# Editing a nanobody against a response regulator

The starting design is a nanobody (VHH) that has no reliably predicted way of sitting on its target, a two-component system response regulator from Micrococcales. The target sequence may represent a single domain.

Target: MADREVELTAREFALLEAFVEHPEQVLSREQLLGMVWDMDFDPGSNVVDVFVRSLRSKIGSERIVTVRGVGYRLRG

Starting design: DVQLVESGGGLVQPGGSLRLSCAASESISGVRFMAWYRQGPGEQRELVAVIFDPPRAVYADSVKGRFTISRDNAKNMVYLLMSNLRPEDTAVYYCNRENEPPWGQGTQVTVSS

Predicted starting complex, target first:
Amino acid sequence: MADREVELTAREFALLEAFVEHPEQVLSREQLLGMVWDMDFDPGSNVVDVFVRSLRSKIGSERIVTVRGVGYRLRG
Amino acid sequence: DVQLVESGGGLVQPGGSLRLSCAASESISGVRFMAWYRQGPGEQRELVAVIFDPPRAVYADSVKGRFTISRDNAKNMVYLLMSNLRPEDTAVYYCNRENEPPWGQGTQVTVSS
């Protein structure tokens, strides 16, 4: 993972923004759905996990930590 | 507390360019990310760009392809090079360290024909 400009989609940026604004907080999938997708309805998909995976591949996998059974956290 | 001083703003015509600078009072080596935010009249402060260390730069969709964030750890400086400016880029621009206080006074960018 190099040292260059990383191109994020609008949704990926919104996800990063959620993490950046809560740098020490574990954000649950439900919290991320509300914050990034503005939905009270869970469509039954792994949409949060898919976008976290995409974000990791772009900014470095070590920067987003999975907290098993709870959610995700920005490590920095 | 680190102090952050933004500069380089001004009045510019649409399509113009500006380079914003952010001087930090303490070393930014090892600071995991620095960011530029902006706040337009009557709006909430919004994230514009983030630069990590090791450097990776990410941008809001509204500025992608037009703005470039960079950092110079040796000089304790963060920059925002803005090109092809539009009236909607008019705002006070703030540099920030890891989304923590304190915030500086910001630097005003006004894009007006």
């Amino acid at each position: 993972m190099a040292d260059r400009e990383v191109e994020l989609t609008a949704r990926e940026f919104a996800l990063l923004e959620a993490f950046v604004e809560h740098p020490e907080q574990v954000l649950s999938r439900e919290q991320l759905l509300g914050m990034v997708w503005d939905m009270d309805f869970d469509p039954g998909s792994n949409v949060v996990d898919v976008f976290v995976r995409s974000l990791r591949s772009k900014i470095g996998s070590e920067r987003i930590v999975t907290v098993r059974g709870v959610g995700y956290r920005l490590r920095g | 507390d680190v102090q952050l001083v933004e500069s380089g703003g001004g009045l510019v015509q649409p399509g113009g360019s500006l380079r914003l600078s952010c001087a930090a009072s303490e070393s930014i080596s090892g600071v995991r990310f620095m960011a530029w935010y902006r706040q337009g009249p009557g709006e909430q402060r919004e994230l514009v760009a983030v630069i990590f260390d090791p450097p990776r730069a990410v941008y809001a969709d509204s500025v992608k392809g037009r703005f470039t964030i960079s950092r110079d750890n040796a000089k304790n400086m963060v920059y925002l090079l803005m090109s092809n400016l539009r009236p909607e880029d008019t705002a006070v621009y703030y540099c920030n360290r890891e989304n923590e206080p304190p915030w500086g006074q910001g630097t005003q960018v006004t894009v007006s024909s």

Every structure and outcome here comes from a computer prediction, and none was measured. Each trial edits the best design so far, called the parent, and is compared with it. Numbering is sequential along each chain, with no antibody scheme, and residues belong to the nanobody unless labelled as the target's.

## Across the three CDRs

Trial 1 puts proline in place of Arg32 in CDR1, with glycine in place of Pro55 and lysine in place of Arg56 in CDR2. None of the old residues has dependable contacts. The variant ranks level with the parent, which stays. Pro32 rests on target Gly76, Gly55 pairs backbones with target Arg4, and Lys56 reaches target Val6 and Lys58, but these contacts bring no net gain.

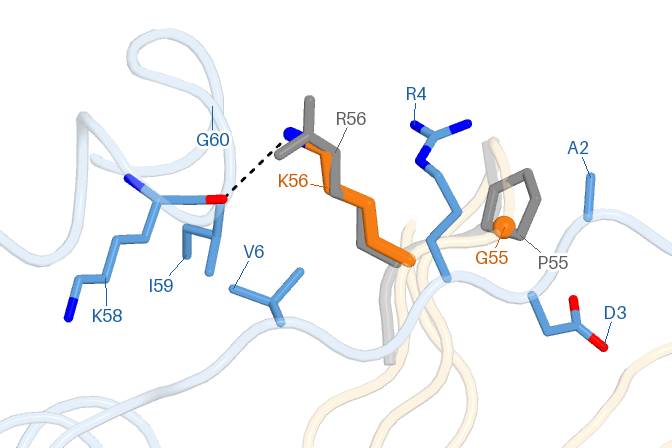
Lysine in place of Arg56 and glycine in place of Pro55 near target Arg4, Val6 and Lys58, with old side chains gray, new ones orange and target residues blue. These views use one predicted model apiece and draw its polar contacts as dashes; the text follows the consensus of the predictions, so the two can differ.

Trial 2 tries phenylalanine in place of Asn99, a CDR3 residue with no established partner. It ranks worse and is dropped. The pose remains uncertain, so contacts cannot say why.

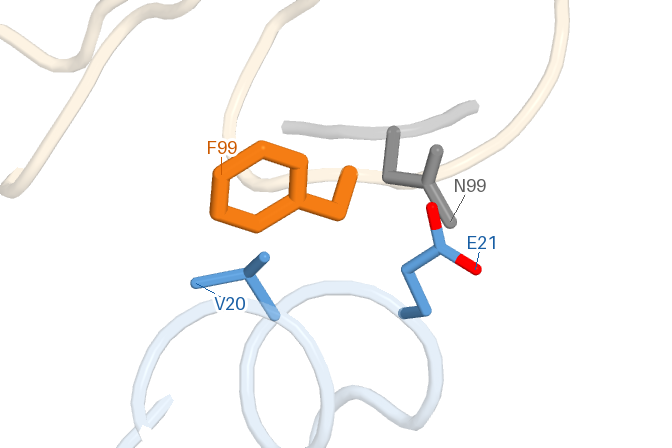
Phenylalanine in place of Asn99, with target Val20 and Glu21.

Trial 3 places asparagine in place of Pro54 in CDR2, also without known contacts. The edit is predicted to be advantageous and is carried forward. The nanobody now has a defined pose, in which Asn54 hydrogen-bonds to the backbone of target Ile59. Removing proline's rigid ring may also let the loop find a better shape.

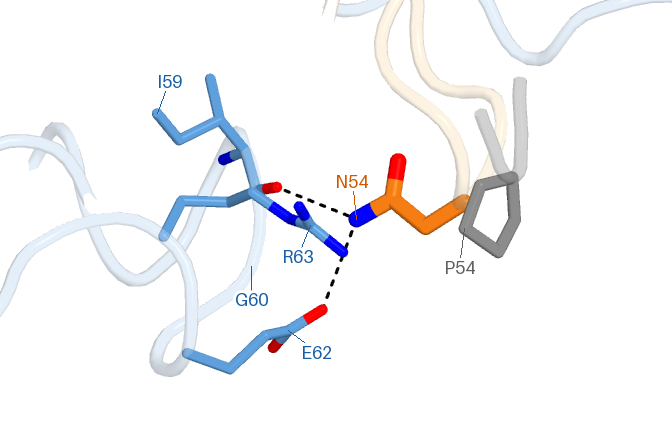
Asparagine in place of Pro54, with target Ile59 and Arg63.

Trial 4 has lysine in place of Arg32, which packs on target Gly76, hydrogen-bonds to its backbone and lies near the like charges of target Arg63 and Arg75. The ranking holds steady, and arginine stays. Lys32 keeps only the packing, so the lost bond may be offset by less repulsion.

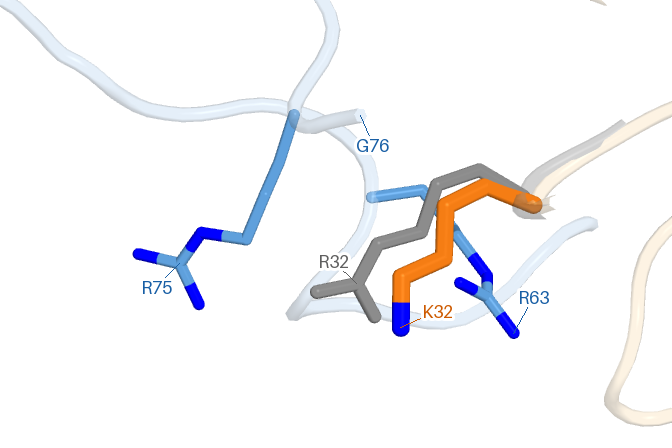
Lysine in place of Arg32, with target Arg63, Arg75 and Gly76.

## CDR2 and its surroundings

Trial 5 introduces valine in place of Phe52, whose ring lies against target Leu16, Ile59 and Arg63. This variant ranks far lower and is discarded. It has no dependable pose, probably because valine is too short to cover that largely hydrophobic patch.

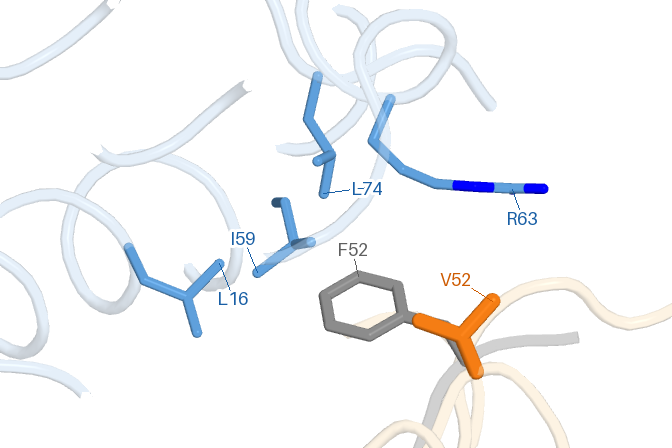
Valine in place of Phe52, overlaid on the earlier design's pose, with target Leu16, Ile59 and Arg63.

Trial 6 uses tyrosine in place of Arg56. The arginine packs on target Arg4, Val6 and Ile59, shares a charge with the first, and bonds to the backbone of target Lys58. The edit is predicted to be tolerated, without displacing the parent. Tyr56 keeps the packing but not the bond, while Asn54 switches its hydrogen bond from target Ile59 to Arg63. Bulk seems to matter more than charge at position 56.

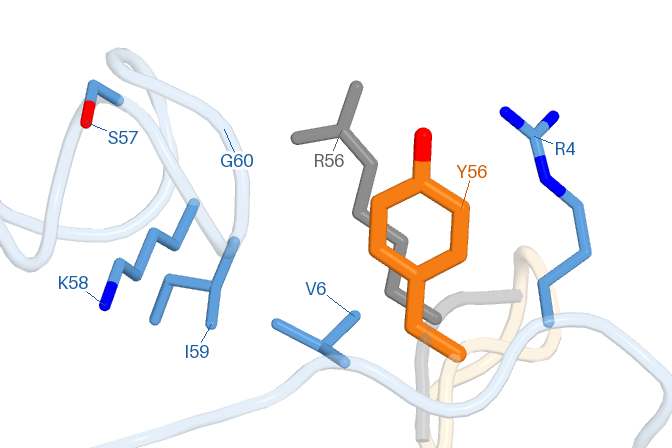
Tyrosine in place of Arg56, with target Arg4, Val6, Lys58 and Ile59.

Trial 7 sets tyrosine in place of Phe52, the residue on target Leu16, Ile59 and Arg63. It underperforms in silico and is not kept. The pose again becomes uncertain. The ring survives, which may explain the milder penalty than with valine, but the added hydroxyl seems to fit poorly.

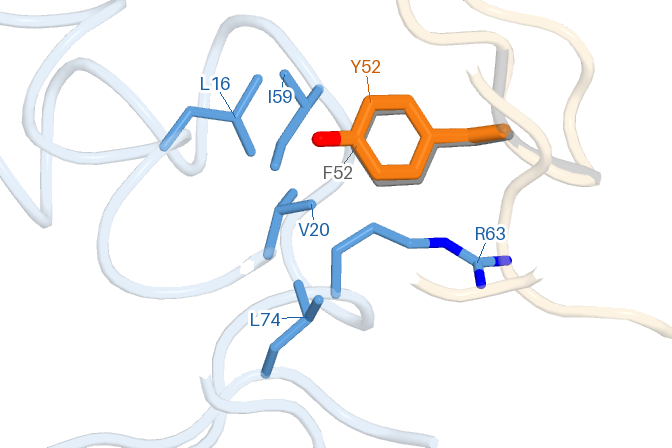
Tyrosine in place of Phe52, overlaid on the earlier design's pose, with target Leu16, Val20, Ile59 and Arg63.

Trial 8 combines glutamine in place of Phe33, lysine in place of Ile51 and arginine in place of Asn54. Phe33, in CDR1, covers target Val20 and Leu74, Ile51 has no lasting contact, and Asn54 bonds to the backbone of target Ile59. The set comes out far behind in the prediction and is dropped. No clear pose remains. Losing the ring or bringing positive charge near target Arg63 could each hurt, but no single edit can be blamed.

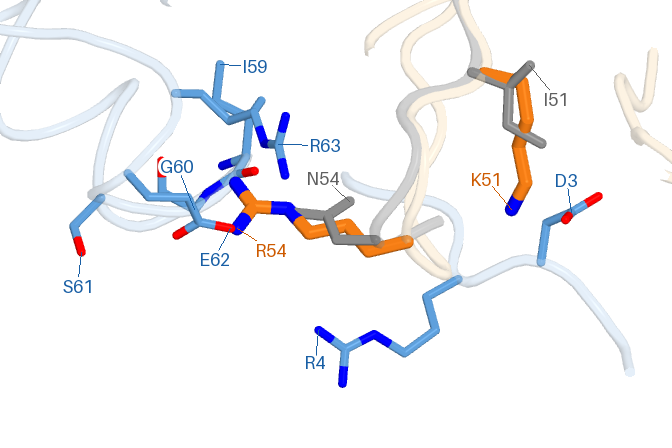
Arginine in place of Asn54 and lysine in place of Ile51, overlaid on the earlier design's pose, with target Asp3, Ile59 and Arg63.

Trial 9 tests serine in place of Phe52, against the same target Leu16, Ile59 and Arg63. The edit is predicted to be severely damaging, and phenylalanine stays. The pose is again unresolved. Taken with valine and tyrosine, this suggests that the patch needs a side chain both large and nonpolar.

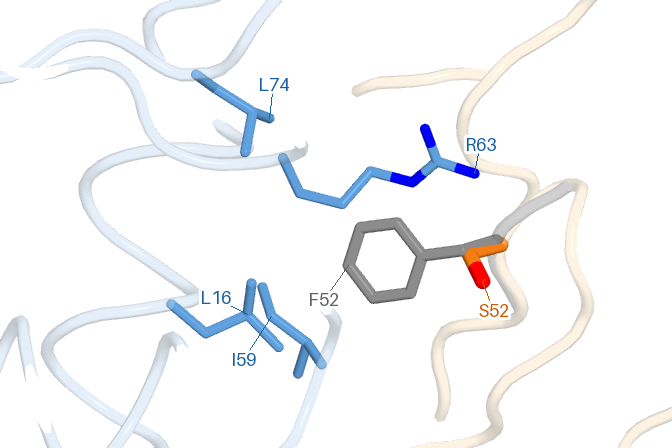
Serine in place of Phe52, with target Leu16, Ile59 and Arg63.

Trial 10 puts histidine in place of Ile51, which has no regular partner on the target. The variant ranks alongside the parent and is not adopted. His51 packs on and hydrogen-bonds to target Asp3, and Pro55 pairs backbones with target Arg4. Contacts so near the target's chain end, which may be mobile, apparently add little.

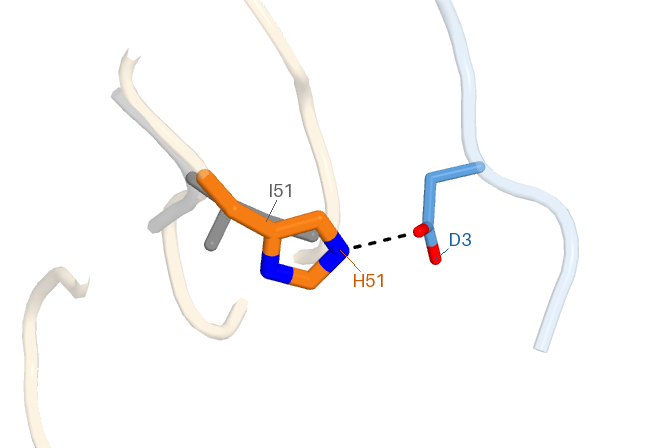
Histidine in place of Ile51, with target Asp3.

## CDR3 and the target surface near Pro23

Trial 11 brings arginine in place of Glu98, which only grazes target Pro23. It outperforms the parent by a wide margin in silico and takes over. Arg98 merely brushes target Pro23 and Glu24, so direct contact explains little, though reversing the charge may suit this acidic stretch. Elsewhere, Arg32, Phe33 and Asn54 gain packing on target Arg75, Gly76 and Arg63 respectively, while Arg32 loses its hydrogen bond.

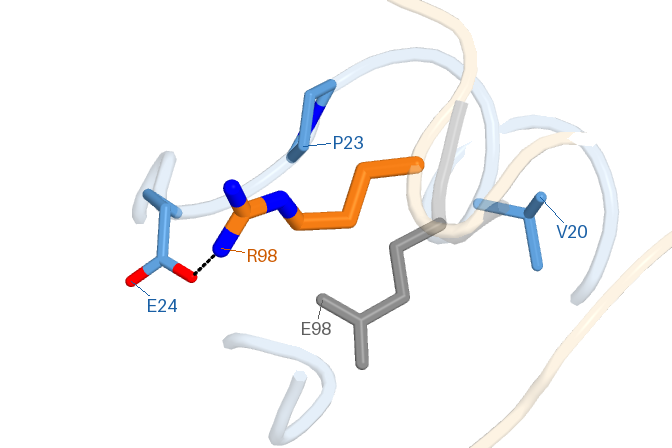
Arginine in place of Glu98, with target Val20, Pro23 and Glu24.

Trial 12 joins glutamate in place of Pro55 with glycine in place of Arg97 and alanine in place of Glu100. Pro55 skims target Asp3 and Arg4, and the two CDR3 residues have no consistent contacts. The trio ranks higher and becomes the parent.

The new residues touch the target only lightly. However, framework Tyr37 and Leu47 now pack on target Glu21 and Val20, and Val58 reaches target Val6, while Asn54 loses its contacts and Arg56 its hydrogen bond. A slimmer CDR3 may let the framework settle closer, though the credit belongs to the edits jointly.

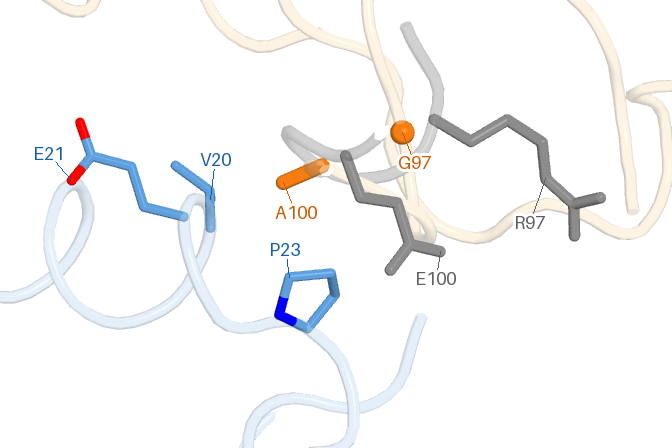
Alanine in place of Glu100 and glycine in place of Arg97, with target Val20, Glu21 and Pro23.

Trial 13 tries leucine in place of Gly97, which lies lightly against target Val20 and Pro23. It ranks much worse, so glycine stays. Leu97 finds no stable partner, Tyr37 loses target Glu21, and Leu47 loses its packing on target Val20 and its bond to Glu17. Asn54 and Arg56 regain their earlier contacts. The arrangement resembles that with Arg97, suggesting that bulk here keeps the framework off the target's helix.

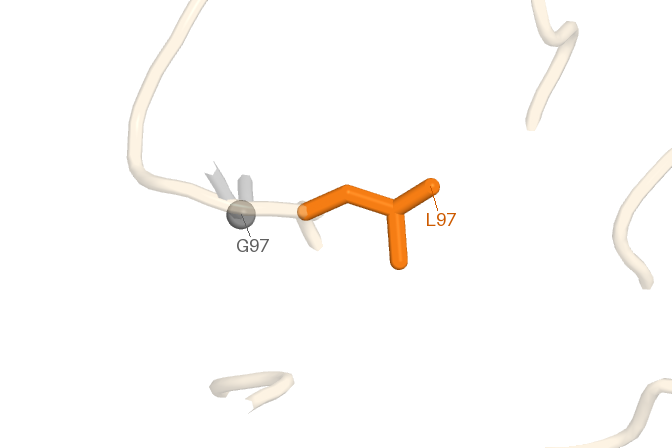
Leucine in place of Gly97, with no target residue near enough to draw.

## The strands flanking the CDR2 tip

Trial 14 has phenylalanine in place of Tyr59, which packs on target Glu5. The prediction is essentially unchanged, as is the parent. Phe59 keeps that contact, so the hydroxyl appears dispensable, although Leu47 and Val58 lose some packing.

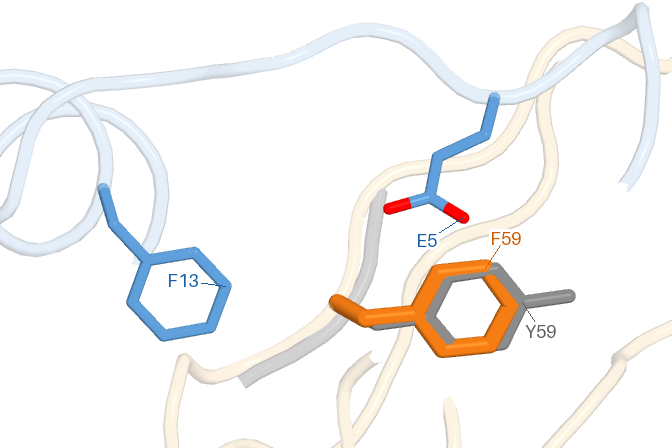
Phenylalanine in place of Tyr59, with target Glu5 and Phe13.

Trial 15 puts alanine in place of Val50, which makes only glancing contact with target Leu16 and Val20. The variant falls far behind in the prediction and is dropped. Ala50 no longer holds any contact, and Phe33, Tyr37 and Val58 each lose packing, despite gains by Asn54 and Arg56. Valine probably fills space that supports its neighbours.

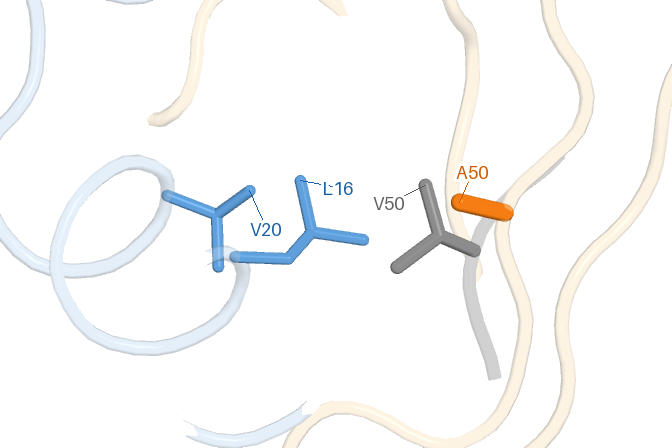
Alanine in place of Val50, with target Leu16 and Val20.

Trial 16 introduces glutamine in place of Val58, which nestles among target Val6, Leu8, Phe13 and Leu16. The edit is predicted to be highly damaging and is not kept. Gln58 retains most of the packing and bonds to the backbone of target Val6, but Ala57 loses its backbone pairing with target Arg4 and Val6. A longer, polar side chain in this oily pocket likely pries the backbones apart.

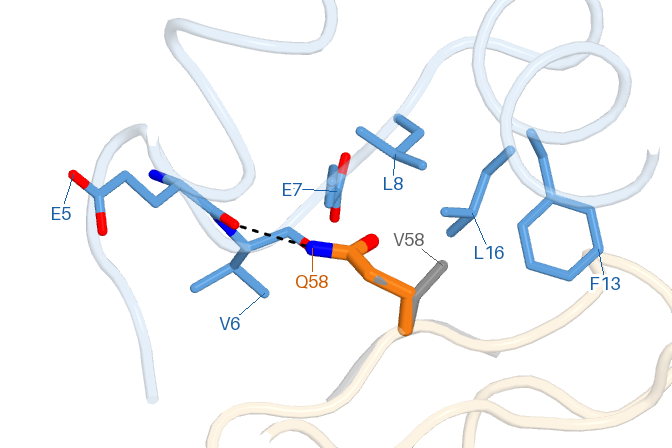
Glutamine in place of Val58, with target Val6, Leu8, Phe13 and Leu16.

Trial 17 tests threonine in place of Asp53, which forms a salt bridge with target Arg63. It ranks far lower, and aspartate stays. Thr53 still hydrogen-bonds to that arginine, but a neutral partner seems a poor substitute for an opposite charge. Val58 also slips off target Val6.

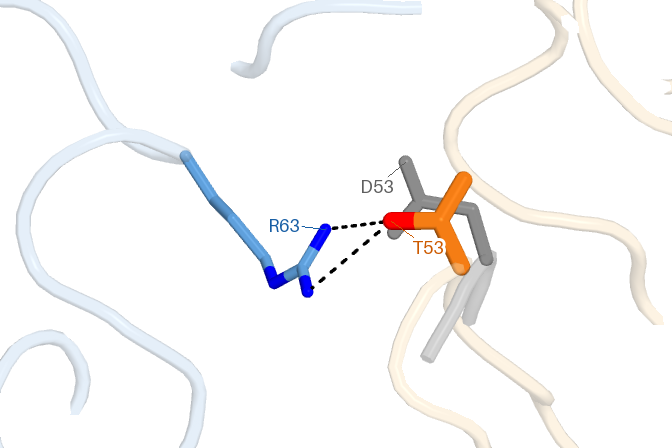
Threonine in place of Asp53, with target Arg63.

## The whole interface

The best design is the one from trial 12, carrying Asn54, Glu55, Gly97, Arg98 and Ala100. It ranks far above the start, and its interface is predicted with confidence.

Final design: DVQLVESGGGLVQPGGSLRLSCAASESISGVRFMAWYRQGPGEQRELVAVIFDNERAVYADSVKGRFTISRDNAKNMVYLLMSNLRPEDTAVYYCNGRNAPPWGQGTQVTVSS

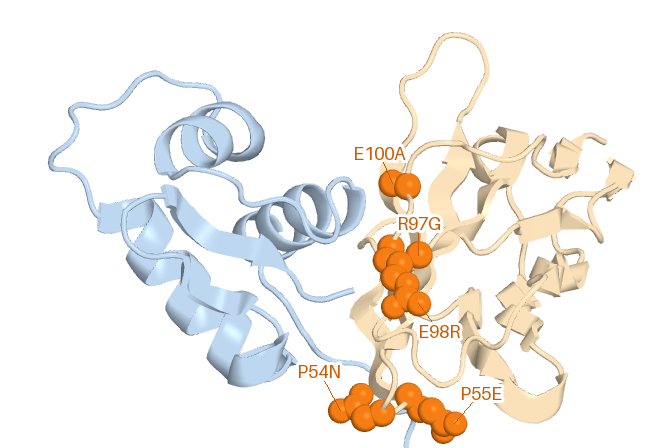
The final complex, with the target pale blue, the nanobody pale orange and side chains that differ from the start as orange spheres.

The predictions favor a hydrophobic core: phenylalanine at position 52 against target Leu16, Ile59 and Arg63, and compact valines at 58 and 50. Phe33 covers target Val20 and Leu74, and framework Tyr37 and Leu47 lie along the helix bearing target Glu17 and Val20, though none of these three was edited alone. Around the core, Asp53 supplies a negative charge for target Arg63, Lys64 pairs with target Glu7, and Ala57 pairs backbones with target Arg4 and Val6.

The predictions also prefer asparagine to proline at 54, arginine to glutamate at 98, and glycine at 97, while positions 32, 51, 56 and 59 accept some variation. They argue against shrinking residue 50 or 52, adding polar groups at 52 or 58, neutralizing 53, and putting bulk at 97.